The target is a bacterial protein containing a YgjP-like metallopeptidase domain, and the sequence used here may be just one domain of it. The binder is a nanobody, and its site is a patch of helices and adjoining loops that mixes hydrophobic side chains, lysines and exposed backbone.

Target: MRKSKPKTKAALKTLINSWAQEIKVVPKQIRVQEMRNKWASCSTSGWISFSSDLLYKSRKFQDYVIIHELLHLKIPNHGKLFKSMMNAFCPNWERAEIIFNKNSPSNK

Starting nanobody: QVQLQESGGGLVEAGGSLRLSCLGSGLISRFSAVGWFRQAPGKEREFVASIFISDGAANYADSVKGRFTISRDNAKNTVYLQMSSLKPEDTAVYYCAGNLKSGREVWGQGTQVTVSS

The predicted pose of the binder on its target:
Amino acid sequence: MRKSKPKTKAALKTLINSWAQEIKVVPKQIRVQEMRNKWASCSTSGWISFSSDLLYKSRKFQDYVIIHELLHLKIPNHGKLFKSMMNAFCPNWERAEIIFNKNSPSNK
Amino acid sequence: QVQLQESGGGLVEAGGSLRLSCLGSGLISRFSAVGWFRQAPGKEREFVASIFISDGAANYADSVKGRFTISRDNAKNTVYLQMSSLKPEDTAVYYCAGNLKSGREVWGQGTQVTVSS
Repeated sequence: MRKSKPKTKAALKTLINSWAQEIKVVPKQIRVQEMRNKWASCSTSGWISFSSDLLYKSRKFQDYVIIHELLHLKIPNHGKLFKSMMNAFCPNWERAEIIFNKNSPSNK
Repeated sequence: QVQLQESGGGLVEAGGSLRLSCLGSGLISRFSAVGWFRQAPGKEREFVASIFISDGAANYADSVKGRFTISRDNAKNTVYLQMSSLKPEDTAVYYCAGNLKSGREVWGQGTQVTVSS
């Protein structure tokens, strides 16, 4: 079954936890909050924040941002292992990566 | 310098099993993750499986789920890929690769797996 796009911060947090479970990472804390300069951020202690502006983006972009940040809990750079695991979880992620790298929530 | 070396490849009949080993020259606890990749002739290298070294959590490509198992033995500085129910389509050179906690990526030289029908 296809998963529906989250419409609330609570639903987005549920999607984030679902991806954490699938990737098998355990973030210390997940926050969905207003963030103007970044789509997501990750601390070295395992705290992850996601921009609530993700609610207005496509499900594919949401999945990309979520998987990308969660994977950094275990893989600290964008080498071939990181990219290969991104391809496994988020096929055809290249368009989302372009948007992620060129835009911030404030530049929607 | 930390190095990775694969072993255990060979020729096996379809339906058979093989166990690949990936031995680290230093402690594998220095890696955040280790993975297995494969490359068939004329194709791009593709992801097979990965394991997070700290807790042993594993991830698999859809094409091998249920047939392959990745594991680690920290005491032996080794990551394993147990391959079962092998198919001719699994024929490839298998590489192990690791991401050090410092961020550097290390690749082995590869081991050939050939599955005959």

Numbering runs sequentially along each chain rather than following an antibody scheme. Every structure and binding outcome here is computed, and none is measured. Each mutant is built on the best design so far, the incumbent, and compared with it.

The first mutant is Phe52Trp in CDR2, where the phenylalanine rests against target Val25, Lys74 and Met85. The predicted consequence for complex formation is a large gain, making this the incumbent. Tryptophan keeps those contacts, adds target Lys24, Leu71 and Ile75, and hydrogen-bonds to the backbone of Ile23 and Lys24. Its larger ring probably fills the space better while supplying an NH that phenylalanine lacks.

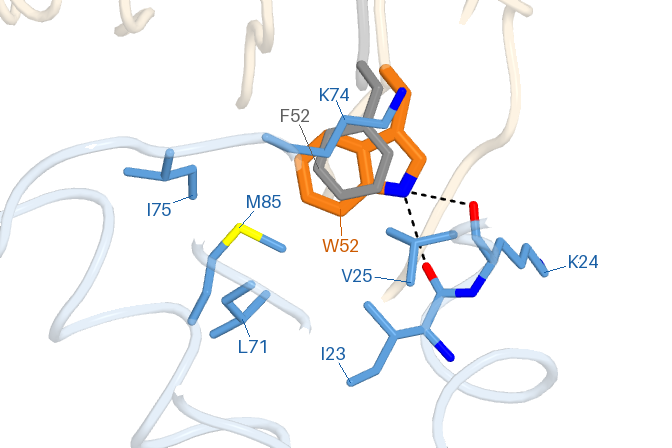
Phe52Trp among target Ile23, Lys24, Val25, Leu71, Lys74, Ile75 and Met85, with the old side chain gray, the new one orange and the target's residues blue. Only one of the repeated predictions is pictured each time, with dashes for its possible hydrogen bonds; some don't hold up in repeat predictions, and the text doesn't count them.

Gly103His + Glu105Asp changes CDR3. The glycine's backbone bonds to target Asn77, while the glutamate lies along Gly79 and Lys80 and bonds to the backbone of Lys80 and Leu81. This variant is predicted to bind worse. The hydrogen bonds survive, but the packing at 105 goes, and Trp52 loses target Ile75. Aspartate may be too short, though the histidine could also be responsible.

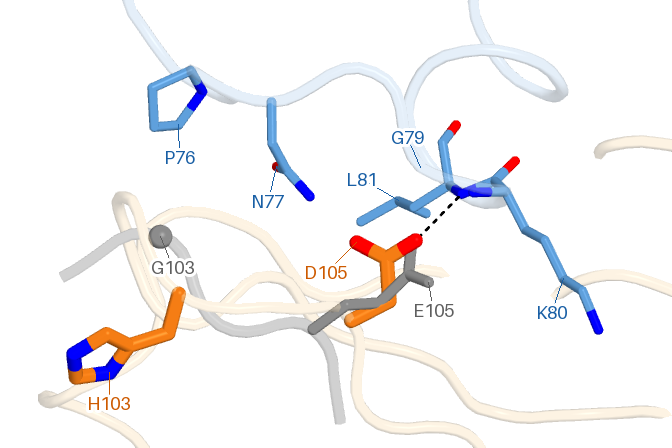
Gly103His + Glu105Asp beside target Pro76, Asn77, Gly79, Lys80 and Leu81.

Ser50Asn replaces a CDR2 serine that touches target Met85. Predicted affinity roughly matches the incumbent's, so serine stays. Asparagine makes the same contact, apparently fitting without adding anything.

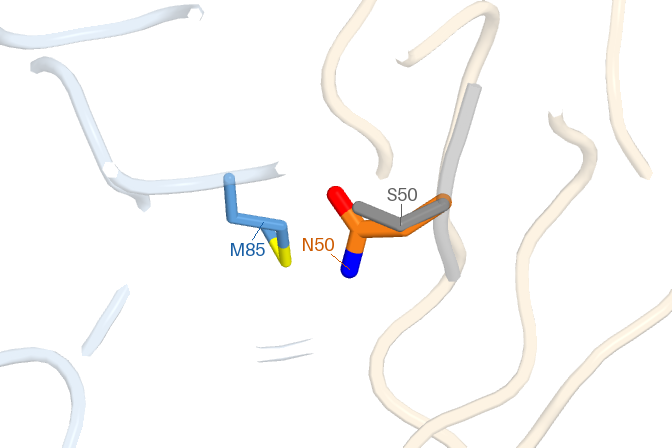
Ser50Asn next to target Met85.

Asn99Asp alters a CDR3 residue that currently leans on target Leu81. The computed result is a large loss, with no reliable placement of the nanobody. The two side chains are nearly the same shape, so the likely problem is a negative charge beside a hydrophobic surface.

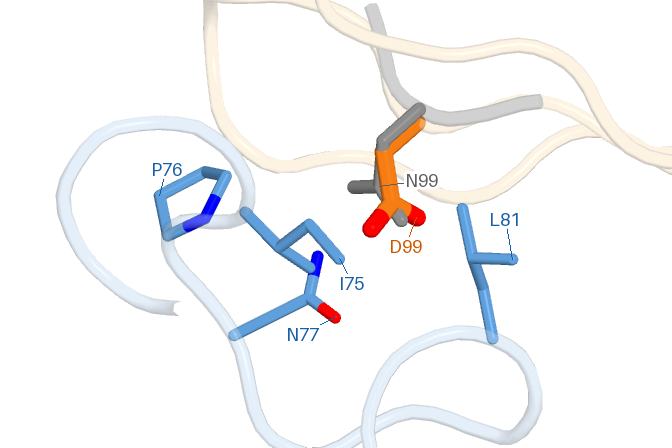
Asn99Asp with target Ile75, Pro76, Asn77 and Leu81.

In Val34Met + Ala58Arg, the CDR1 valine has no steady target contact, and the CDR2 alanine bonds through its backbone to target Lys24. The modelled variant binds better, and both swaps carry forward. Neither changes its own contacts, but binder Phe47 gains a backbone hydrogen bond with target Ser84, Asn99 reaches Pro76, and Trp107 reaches Leu81. The effect looks indirect and cannot be assigned to either swap.

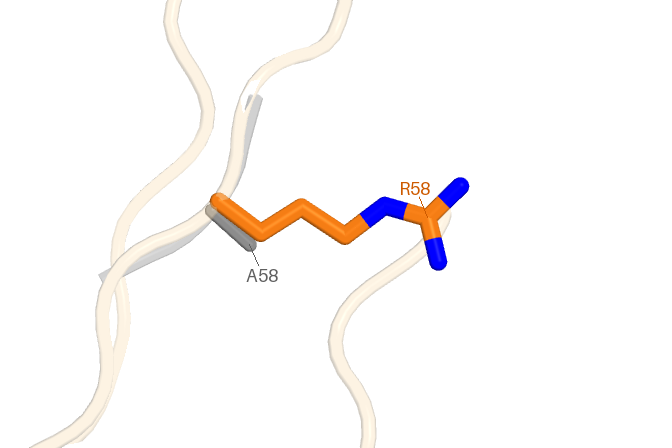
Ala58Arg, with no target residue near enough to be drawn.

Gly98Pro + Leu100Tyr replaces CDR3 residues that only graze target Leu81 and Pro76, respectively. Predicted affinity falls far below the incumbent's, and no convincing complex forms. Proline restricts a backbone that glycine leaves flexible, so the loop may be distorted, but the tyrosine's part is unknown.

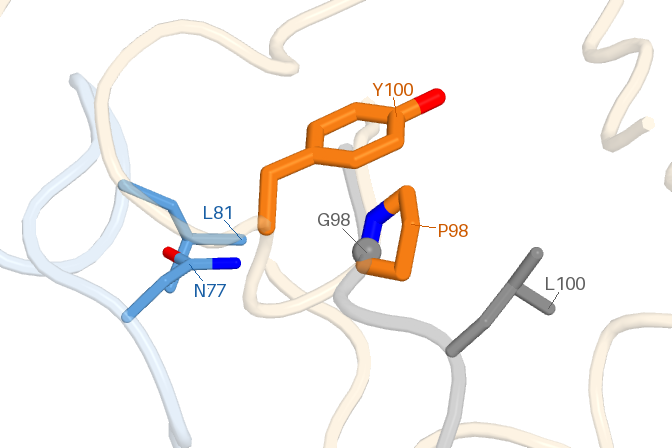
Gly98Pro + Leu100Tyr laid onto the earlier design's pose, near target Asn77 and Leu81.

Gly98Ile + Gly103Arg removes two CDR3 glycines, one brushing target Leu81 and the other backbone-bonded to Asn77. The prediction for complex formation is a large loss. Isoleucine still hardly meets Leu81, while arginine keeps the bond and adds Pro76. Elsewhere, binder Phe47 loses its bond to Ser84 and Asn99 loses Pro76. The loop may need one or both glycines to hold its shape.

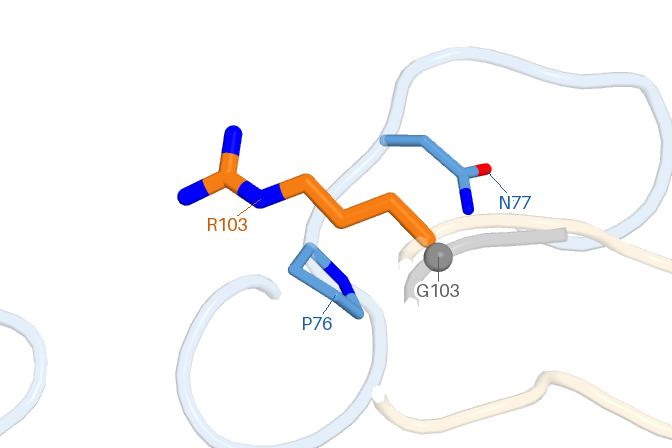
Gly103Arg beside target Pro76 and Asn77.

Ser50Asp + Gly98Asp changes the binder residues next to target Met85 and, more loosely, Leu81. This variant is expected to bind far worse, and the model cannot place it with confidence. Since the similarly sized asparagine is tolerated at 50, charge against the hydrophobic patch or loss of the glycine seems likelier than crowding at 50.

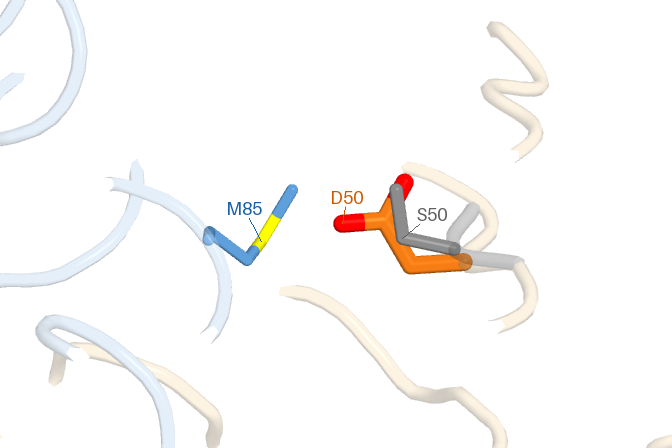
Ser50Asp laid onto the earlier design's pose, next to target Met85.

Glu105Ser shortens the CDR3 side chain that runs along target Gly79 and Lys80 and bonds to the Lys80 backbone. Computed affinity drops sharply, leaving no dependable pose. This swap comes alone, so the glutamate evidently matters. Serine probably cannot reach that backbone, and the earlier aspartate's lost packing also suggests that length counts.

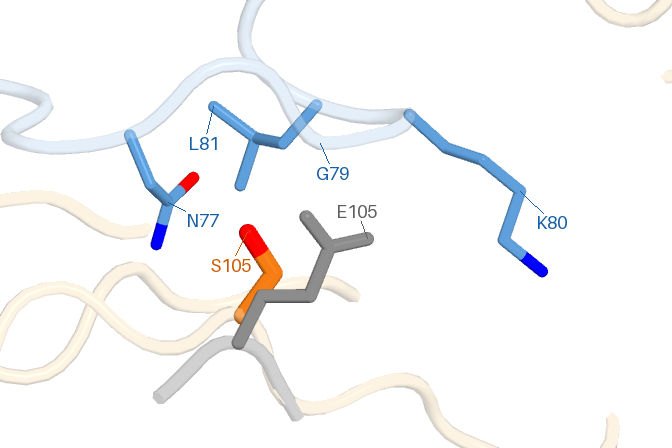
Glu105Ser laid onto the earlier design's pose, with target Asn77, Gly79, Lys80 and Leu81.

Asn59Asp + Asn99Ile replaces two asparagines. The first, in CDR2, bonds to the backbone of target Ile23 and touches Phe89, and the second now sits against Ile75 and Pro76. A large loss is predicted, without a trustworthy complex. Aspartate cannot donate a hydrogen bond as an amide does, and isoleucine is branched and nonpolar, so either could be the cause.

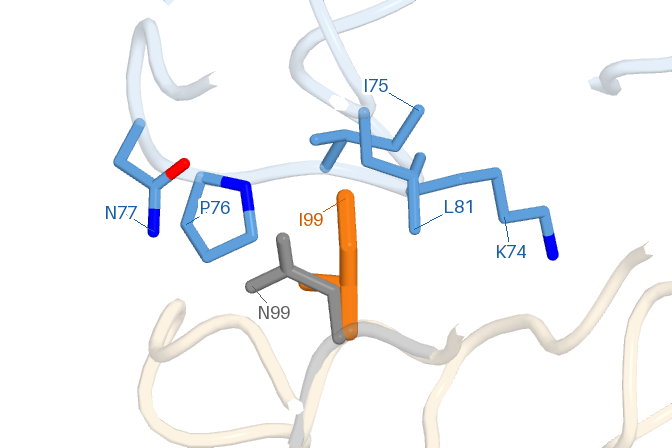
Asn99Ile laid onto the earlier design's pose, among target Lys74, Ile75, Pro76, Asn77 and Leu81.

Trp52Phe reverts the residue that bonds to the backbone of target Ile23 and Lys24 and contacts Lys24, Val25, Leu71, Lys74, Ile75 and Met85. The variant binds far worse in the model. Phenylalanine touches Ile23, Val25, Lys74 and Met85 but makes neither hydrogen bond, and binder Phe47 and Trp107 lose their links to Ser84 and Leu81. A salt bridge from binder Asp55 to target Lys74 appears, but seemingly cannot make up for the missing indole.

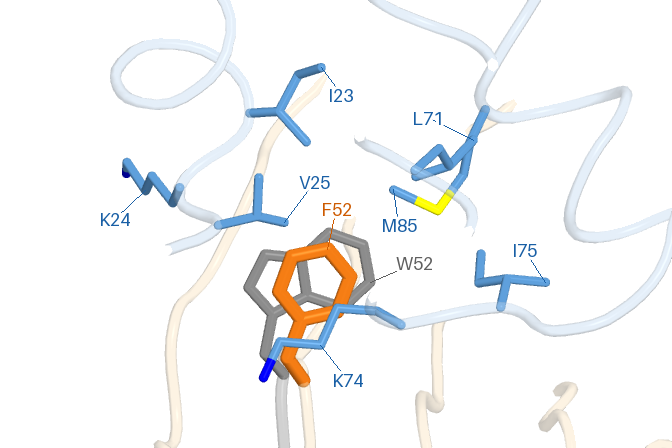
Trp52Phe among target Ile23, Lys24, Val25, Leu71, Lys74, Ile75 and Met85.

Ser32Phe + Leu100His swaps a CDR1 serine bonded to the backbone of target Lys74 and the leucine that skims Pro76. Predicted affinity is far lower than the incumbent's, with no credible pose. Trading a bonding hydroxyl for a bulky ring is a plausible cause, although both mutants that alter Leu100 fare badly.

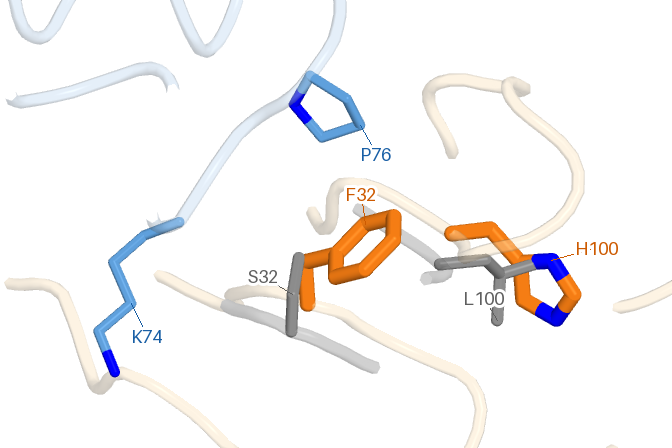
Ser32Phe + Leu100His laid onto the earlier design's pose, near target Lys74 and Pro76.

Gly98Ala + Arg104Asp changes CDR3 residues in faint contact with target Leu81 and Asn77, respectively. The computed effect on complex formation is a loss. Alanine stays marginal and aspartate finds no steady partner. Binder Phe47 trades its Ser84 bond for simple packing, and Asn99 loses Pro76. Every mutant replacing Gly98 is predicted to lose ground, which suggests the loop needs it, but each carries a second swap.

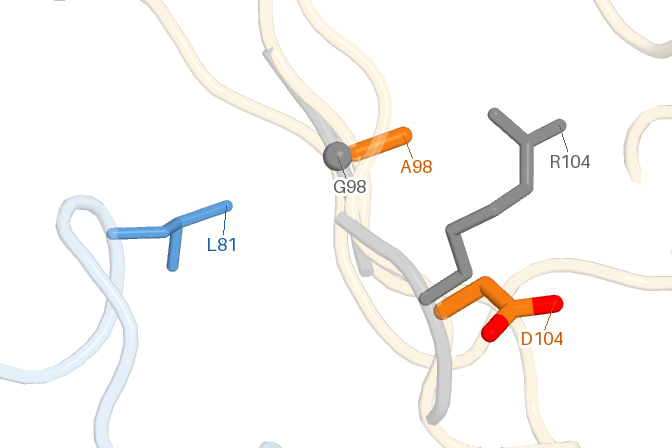
Gly98Ala + Arg104Asp with target Leu81.

Asn99Asp comes up again, now in a background where the asparagine touches target Ile75 and Pro76. The variant is predicted to bind far worse. This time it docks and keeps both contacts, so the contacts don't explain the drop. The cost of partly burying a charge would fit both attempts.

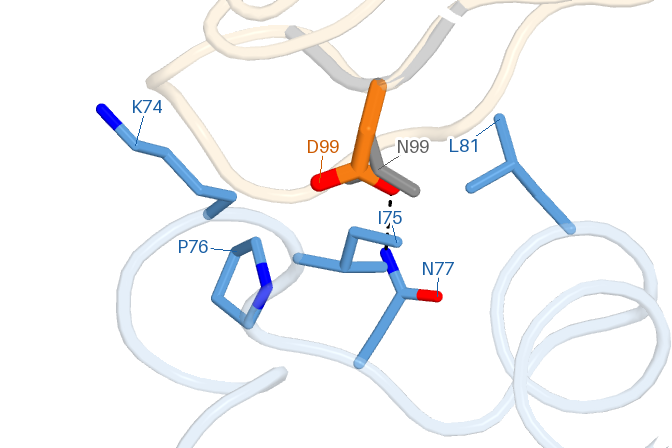
Asn99Asp among target Lys74, Ile75, Pro76, Asn77 and Leu81.

Ala33Ile enlarges a CDR1 residue at the fringe of target Lys74 and Ile75. Modelled affinity is about level with the incumbent's, and alanine stays. Isoleucine settles against Ile75, Leu81 and Met85, but binder Ser50 loses Met85, Asn99 loses Pro76, and Phe47 loses its Ser84 bond. The gains and losses seem to cancel.

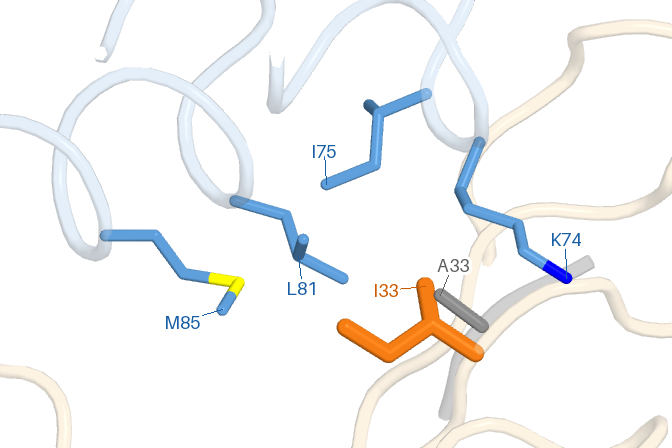
Ala33Ile facing target Lys74, Ile75, Leu81 and Met85.

Trp52Tyr puts another aromatic where tryptophan bonds to the target's Ile23 and Lys24 backbone and spans Val25, Leu71, Lys74, Ile75 and Met85. The predicted consequence is a large loss. Tyrosine keeps the Ile23 bond and touches Lys24, Val25 and Lys74, but misses Leu71, Ile75 and Met85. The Asp55 salt bridge returns and the Phe47 bond goes. A polar group on a single ring apparently cannot replace tryptophan's combination of area and bonding.

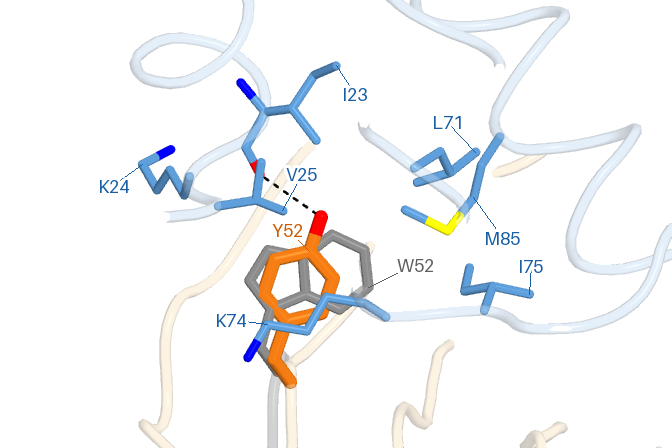
Trp52Tyr among target Ile23, Lys24, Val25, Leu71, Lys74, Ile75 and Met85.

Ser54Asp + Ala97Tyr replaces a CDR2 serine hydrogen-bonded to target Lys74 and an alanine at the base of CDR3 that just reaches Leu81. This variant is expected to bind better and becomes the incumbent. Aspartate hardly touches Lys74, whereas tyrosine lies against Lys80 and Leu81 and bonds to the Leu81 backbone.

The framework's contacts shift too. Binder Arg45 exchanges a like-charge encounter with target Lys80 for a backbone hydrogen bond, Phe37 gains Lys80, and Phe47 gains Leu81 while losing Ala88 and its Ser84 bond. The contacts point to the tyrosine, but no mutant separates the two swaps.

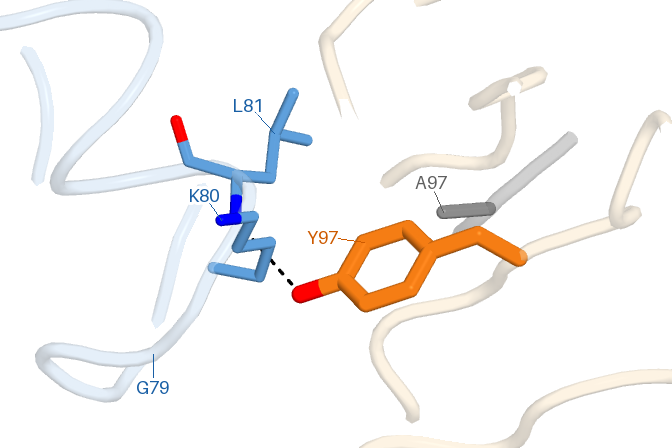
Ala97Tyr beside target Gly79, Lys80 and Leu81.

That leaves Val34Met + Phe52Trp + Ser54Asp + Ala58Arg + Ala97Tyr as the best design overall, with a confidently modelled interface and far better predicted binding than the start.

Final nanobody: QVQLQESGGGLVEAGGSLRLSCLGSGLISRFSAMGWFRQAPGKEREFVASIWIDDGARNYADSVKGRFTISRDNAKNTVYLQMSSLKPEDTAVYYCYGNLKSGREVWGQGTQVTVSS

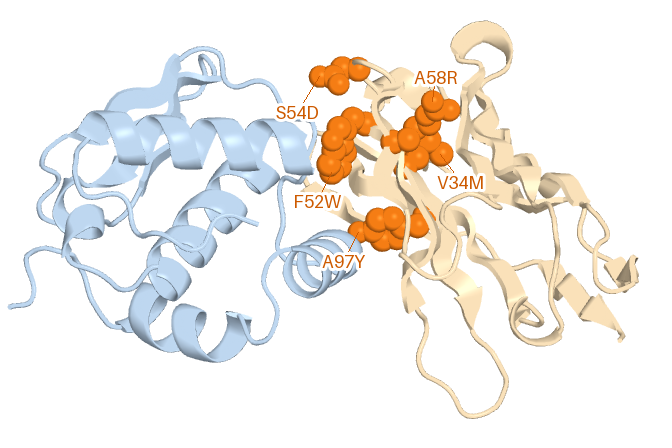
The whole final complex, with the target pale blue, the binder pale orange and the side chains that differ from the start as orange spheres.

For this target, the predictions most clearly favor tryptophan at binder position 52, bonding to the backbone of target Ile23 and Lys24 while covering Lys74, Ile75 and Met85. They also favor aromatic cover over the target helix bearing Lys80, Leu81, Ser84 and Met85, supplied by binder Phe37, Phe47, Trp107 and, with less certain credit, Tyr97.

Around that core, the models prefer a long glutamate at binder 105 to reach the Lys80 backbone and a neutral asparagine at 99, which ends up bonded to target Asn77. Binder Ser32, Asn59, Gly98, Leu100 and Gly103 look worth keeping, though the evidence comes only from paired swaps. Positions 33 and 50 accept isoleucine and asparagine, respectively, without predicted benefit.

The things to avoid, by these predictions, are smaller rings at 52, shorter side chains at 105, and new negative charge beside the hydrophobic patch, especially at 99.